# Recognition of a helix and loop surface on a BadM/Rrf2 family regulator

The site on this BadM/Rrf2 family transcriptional regulator from Acidobacteriota posed a problem of mixed chemistry. Leucine, isoleucine and phenylalanine side chains on its helices lay beside an exposed loop in which proline, glutamine, glutamate and arginine followed one another. The binder, an antibody Fv, had to cover nonpolar surface while accommodating charges of both signs. All structures and outcomes described here were computed, so each verdict reflects a predicted interface and no affinity was measured.

Target sequence: MNSRFSTAVHILTLLASTPQERLTSEFIAASVGTNPVVIRRQLALLRQANLVSSKGARGGGWELARDPARITLKQVRTALGVEAAFRMHRNEPHPNCSVGQGIRGVLENVYEEVEKSVMRSLAHWTIADMLKRIEPSS

Starting Fv: VH: EVQLVESGGGLVQPGGSLRLSCAASGFTLSKYPMHWVRQAPGKGLEWVGALTILGIPAYNSNLKSRFTISRDTSKNTVYLQMNSLRAEDTAVYYCARLLTEQKKELKDYWGQGTLVTVSS VL: DIQMTQSPSSLSASVGDRVTITCRASESVDDRLSWYQQKPGKAPKLLIYNANNLYSGVPSRFSGSGSGTDFTLTISSLQPEDFATYYCKQYLLLQSTFGQGTKVEIK

Residues are numbered sequentially along each chain, without an antibody numbering scheme, and binder residues carry the prefix VH or VL. In the starting model, CDR-H2 lay against the helices, CDR-H3 met target Pro19 and Gln20, and the VL loops gathered around target Arg22. Each round was compared with the parent sequence, the best design up to that point.

## The helical patch and the adjoining loop

In round 1, VH I53V + VL L93N scored far below the parent sequence. VH Ile53 had made a main-chain hydrogen bond with target Ser17 and rested against Ser17, Pro19 and Leu131, while VL Leu93 had lain against target Arg22. The variant could not be placed on the target with confidence. Valine shortens one nonpolar side chain and asparagine makes the other polar, so either could have weakened packing, but their effects could not be separated.

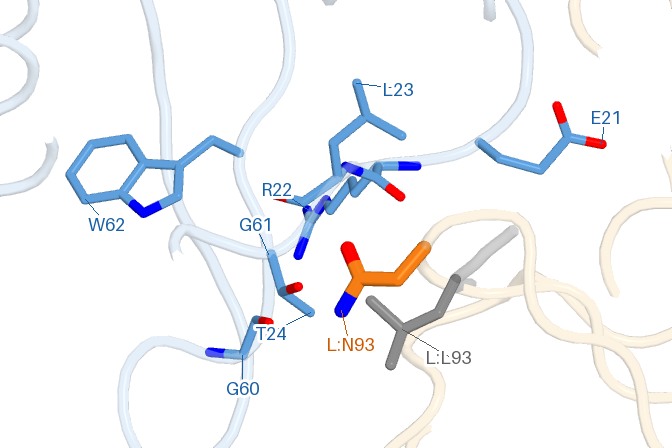
VL L93N, with the variant laid onto the earlier design's pose, is shown near target Glu21, Arg22, Leu23 and Thr24, with the old side chain gray, the new one orange and target residues blue. Only one of the repeated predictions is pictured each time, with dashes for its possible hydrogen bonds; some don't hold up in repeat predictions, and the text doesn't count them.

Round 2 introduced VH H35R, and predicted binding was improved. VH His35 had only grazed target Glu21, whereas arginine formed a salt bridge with it. The longer, reliably positive side chain probably supplied both the reach and the charge that this carboxylate needed. The mutation became part of the parent sequence.

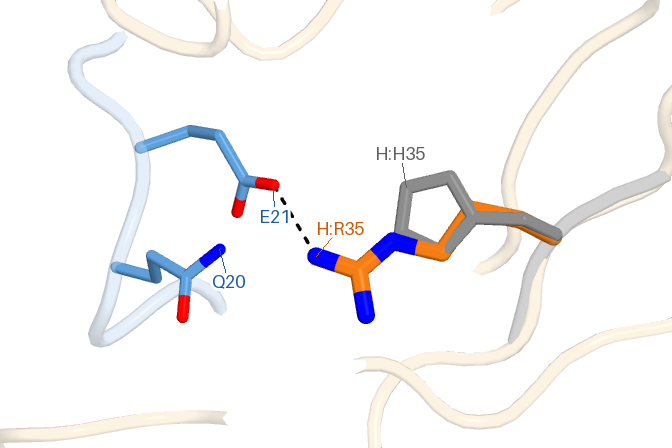
VH H35R is shown with target Gln20 and Glu21.

With VH L54F in round 3, predicted affinity was far lower. VH Leu54 had nestled among target Thr13, Leu14, Ser17, Leu131 and Ile134, and with phenylalanine no reliable pose emerged. Both residues are hydrophobic, which suggested a problem of shape: a broad, rigid ring may not fit where a branched aliphatic chain does.

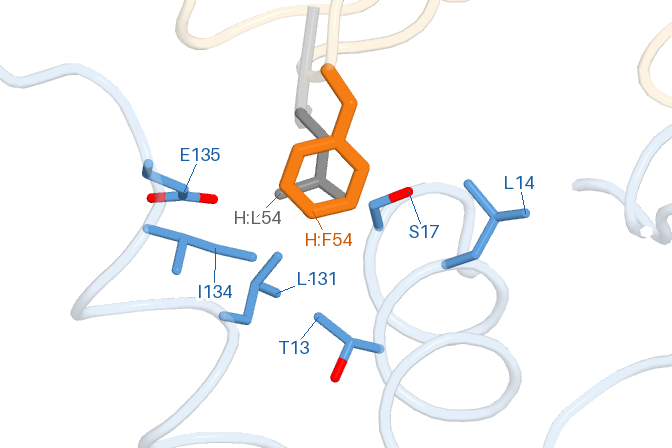
VH L54F is shown among target Thr13, Leu14, Ser17, Leu131 and Ile134.

Round 4 combined VH L54F + VL L93N and also scored far below the parent sequence. No dependable model of the complex was obtained to show what replaced the leucine contacts with the helices and target Arg22. Because VH L54F had done the same on its own, this round revealed little about the asparagine.

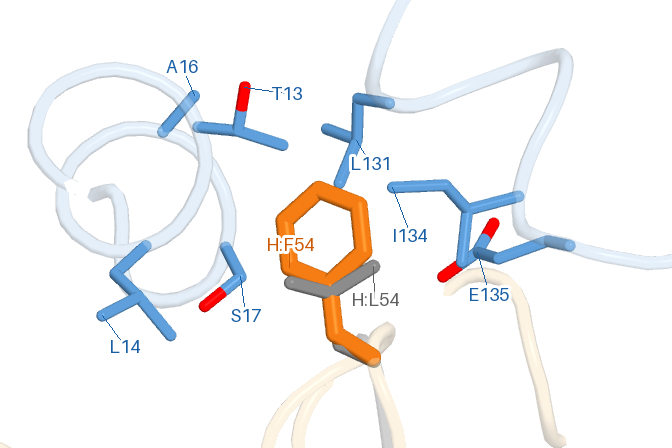
VH L54F, with the variant laid onto the earlier design's pose, is shown near target Thr13, Leu14, Ser17, Leu131 and Ile134.

## CDR-H1 and CDR-H2 along the helices

VH K31R, in round 5, left predicted binding essentially unchanged. Neither lysine nor arginine kept a steady contact with the target. Exchanging one positive side chain for another apparently mattered little without a partner, and VH Lys31 was retained.

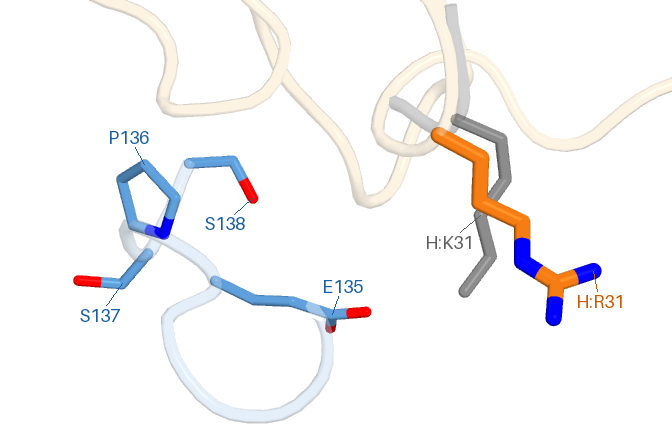
VH K31R is shown with target Glu135, Pro136, Ser137 and Ser138.

In round 6, VH P57F sharply reduced predicted binding. VH Pro57 had merely brushed target Phe27, and the variant had no trustworthy pose, so the contacts did not explain the loss. Proline restricts the backbone and may have helped shape CDR-H2; alternatively, there may have been no room for the aromatic ring.

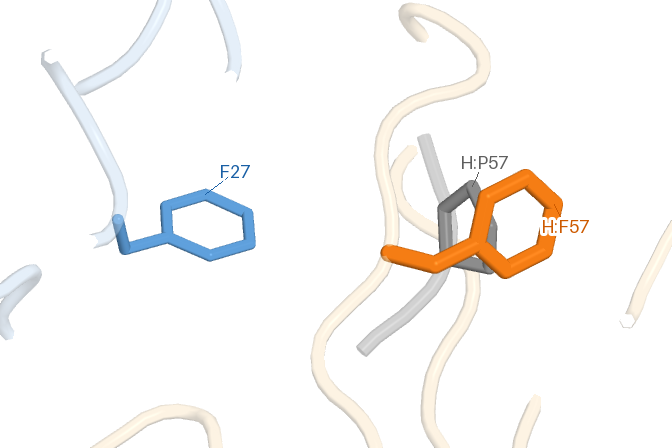
VH P57F is shown beside target Phe27.

Predicted affinity was much lower for VH I53R in round 7. Arginine still touched target Ser17 and gained a salt bridge with Glu135, but it gave up the main-chain hydrogen bond to Ser17 and the packing against Pro19 and Leu131. The loss spread: VH Thr52 left target Ser17, VH Leu54 left Leu14, and VH Thr100 left Pro19. A new ion pair seemed poor compensation for unseating the loop.

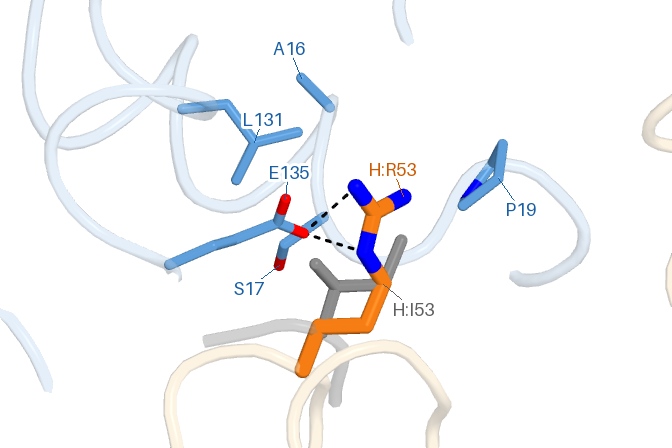
VH I53R is shown with target Ser17, Pro19, Leu131 and Glu135.

## Around target Pro19 and Gln20

Round 8 tested VL Y91I, which scored below the parent sequence. VL Tyr91 had rested against target Gln20, whereas isoleucine made only glancing contact with Gln20 and Glu21. VH Lys103 also lost its contact with target Pro19. The shorter side chain probably could not replace the broad surface that the ring had offered to the glutamine.

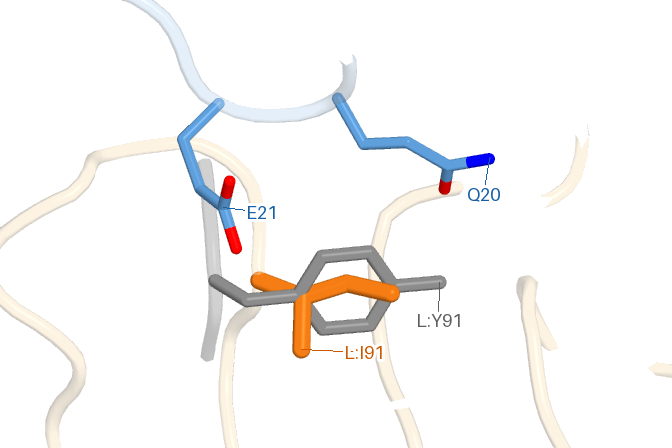
VL Y91I is shown with target Gln20 and Glu21.

In round 9, VH T100I gave a higher predicted affinity. In the parent sequence, VH Thr100 had touched target Pro19; isoleucine kept that contact and also reached Gln20, although VH Gln102 moved off Pro19. Isoleucine preserves the β-branching of threonine but replaces its hydroxyl with a larger hydrocarbon group, plausibly a better match for the proline ring. The mutation was carried forward alongside VH H35R.

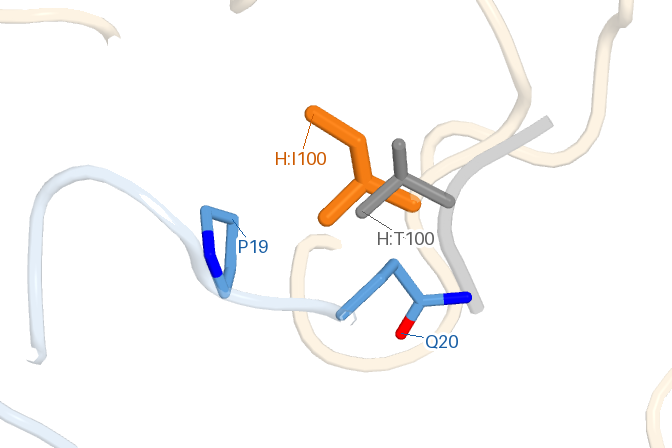
VH T100I is shown against target Pro19 and Gln20.

Predicted binding stayed about level with VH E101T in round 10. The backbone of VH Glu101 had been hydrogen-bonded to target Gln20, and threonine kept this bond while adding another to the same residue. The backbone interaction may have been the important one, since an exposed polar contact often does little more than replace a bond to water. The parent sequence kept its glutamate.

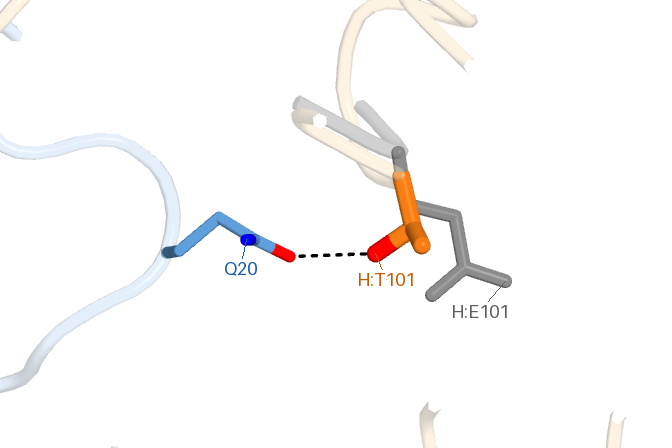
VH E101T is shown beside target Gln20.

VH I100L + VL Y91M, in round 11, scored far below the parent sequence. VH Leu100 held target Pro19 but lost the contact that isoleucine had made with Gln20. VL Met91 only skimmed Gln20 and Glu21, as the tyrosine did in this parent, and VL Asp30 gained a salt bridge with target Lys55. Altered branching or loss of the ring could have loosened the fit, but neither mutation was isolated, and these modest contact changes did not account for so large a decline.

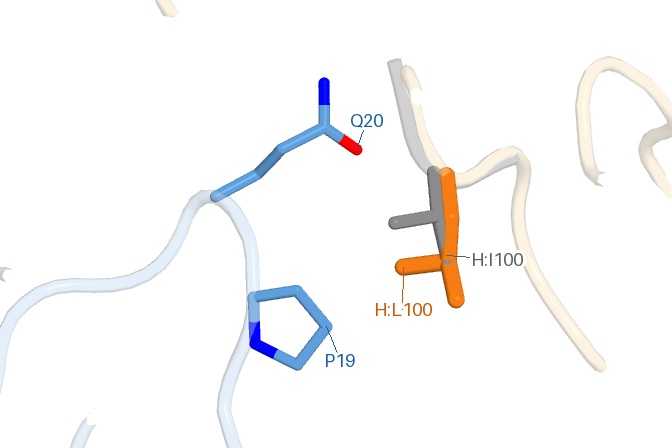
VH I100L is shown with target Pro19 and Gln20.

## The flanks of the helical patch

Round 12 brought VH I56Q, and predicted binding was reduced. VH Ile56 had packed against target Phe27; glutamine instead formed a hydrogen bond with Ser31. Covering the aromatic ring with hydrocarbon appeared to be worth more than this polar contact.

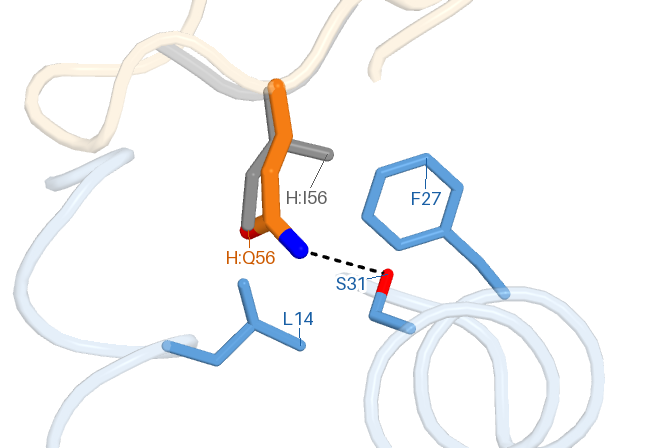
VH I56Q is shown with target Leu14, Phe27 and Ser31.

For VH S30K + VH I53F in round 13, predicted affinity fell steeply. VH Lys30 touched target Pro136, as serine had. VH Phe53 still met target Ser17 but lost the main-chain hydrogen bond and the contacts with Pro19 and Leu131. VH Thr52 also left Ser17 and VH Leu54 left Thr13 and Leu14, while VH Gln102 regained Pro19. The resemblance to round 7 suggested that a bulky residue at VH position 53 displaced CDR-H2, although a contribution from the lysine could not be excluded.

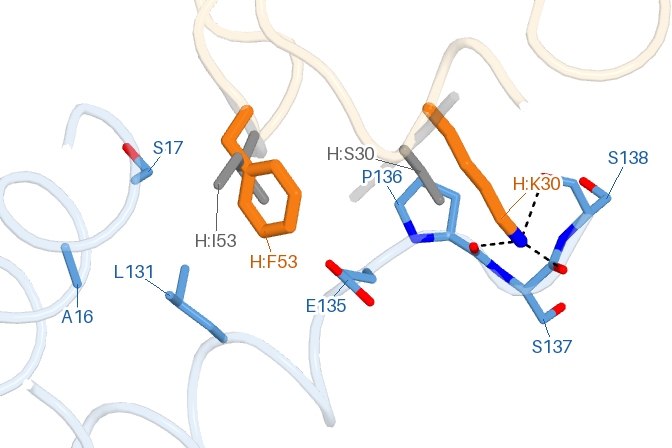
VH I53F and VH S30K are shown with target Ser17, Leu131, Glu135 and Pro136.

## The basic surface at target Arg22 and Lys55

In round 14, VH L99I + VL R32Y improved predicted binding. VH position 99 made only marginal contact with target Gln20 before and after. VL Arg32 had formed a salt bridge with target Glu63 and a hydrogen bond to the Gln20 backbone, but had also sat close to the like charge of Arg22. Tyrosine gave up those bonds and packed against Arg22 and Lys55.

The surrounding contacts shifted as well. VL Ser28 reached target Ala57, the VL Tyr91 backbone hydrogen-bonded to Arg22, and VL Asp30 exchanged its salt bridge with Arg22 for a hydrogen bond to the Gly56 backbone. Packing was lost between VL Leu92 and target Arg22, and between VH Thr52 and target Thr18. Relief of charge repulsion, together with a ring suited to long basic side chains, was a plausible explanation, but neither mutation was tested alone. Both entered the parent sequence.

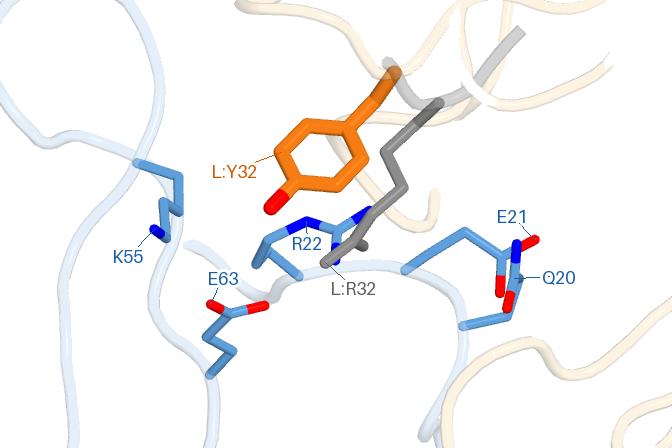
VL R32Y is shown with target Gln20, Arg22, Lys55 and Glu63.

## The hollow between the helices

Round 15 placed VH L54F in this updated parent sequence, and predicted binding was greatly reduced. This time a pose was obtained, in which phenylalanine kept leucine's contacts with target Thr13, Ser17, Leu131 and Ile134 but missed Leu14. VH Thr52 shifted from target Ser17 to Thr18, VL Leu94 gained contact with Thr18, and VH Gln102 hydrogen-bonded to the Pro19 backbone. The ring seemed unable to settle into the hollow as leucine did, an interpretation consistent with rounds 3 and 4.

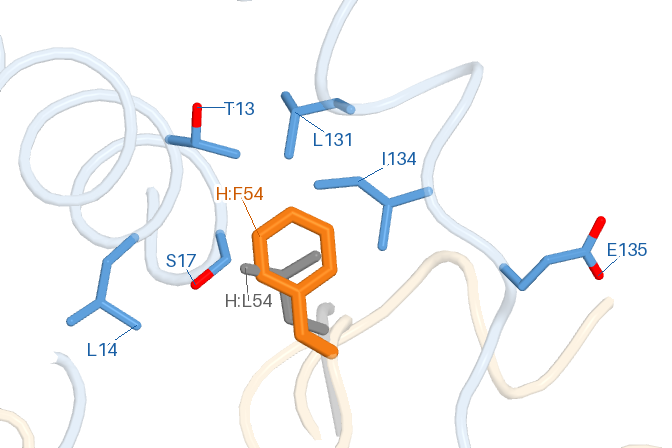
VH L54F is shown with target Thr13, Leu14, Ser17, Leu131 and Ile134.

## What the site asked of a binder

The best design overall came from round 14 and carried VH H35R + VH L99I + VH T100I + VL R32Y. It scored far above the starting Fv, and its interface was predicted with confidence.

Final Fv: VH: EVQLVESGGGLVQPGGSLRLSCAASGFTLSKYPMRWVRQAPGKGLEWVGALTILGIPAYNSNLKSRFTISRDTSKNTVYLQMNSLRAEDTAVYYCARLIIEQKKELKDYWGQGTLVTVSS VL: DIQMTQSPSSLSASVGDRVTITCRASESVDDYLSWYQQKPGKAPKLLIYNANNLYSGVPSRFSGSGSGTDFTLTISSLQPEDFATYYCKQYLLLQSTFGQGTKVEIK

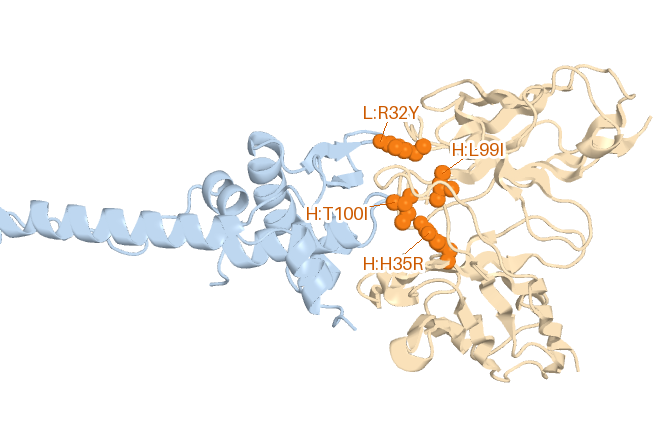
The whole final complex is shown with the target pale blue, the binder pale orange and the side chains that differ from the start as orange spheres.

On the helices, the predictions favored branched aliphatic side chains: VH Ile53 against target Ser17, Pro19 and Leu131, VH Leu54 in the hollow reaching Leu14 and Ile134, and VH Ile56 over Phe27. VH Pro57 was also worth keeping, perhaps for its effect on loop shape.

Along the target loop, they favored a long positive side chain, VH Arg35, opposite Glu21, a nonpolar VH Ile100 on Pro19, and an aromatic VL Tyr91 beside Gln20. The neutral ring of VL Tyr32 appeared to suit target Arg22 and Lys55, though it was assessed only together with VH L99I. Main-chain hydrogen bonds from VH Ile53 to target Ser17, and from VL Leu92 and VL Leu94 to target Arg22, were present in both the starting and final models.

The predictions argued against bulky replacements in CDR-H2, against trading nonpolar packing for a peripheral salt bridge or hydrogen bond, and, more tentatively, against a positive charge next to target Arg22. New polar contacts looked most useful when they served an available partner and left the existing packing in place.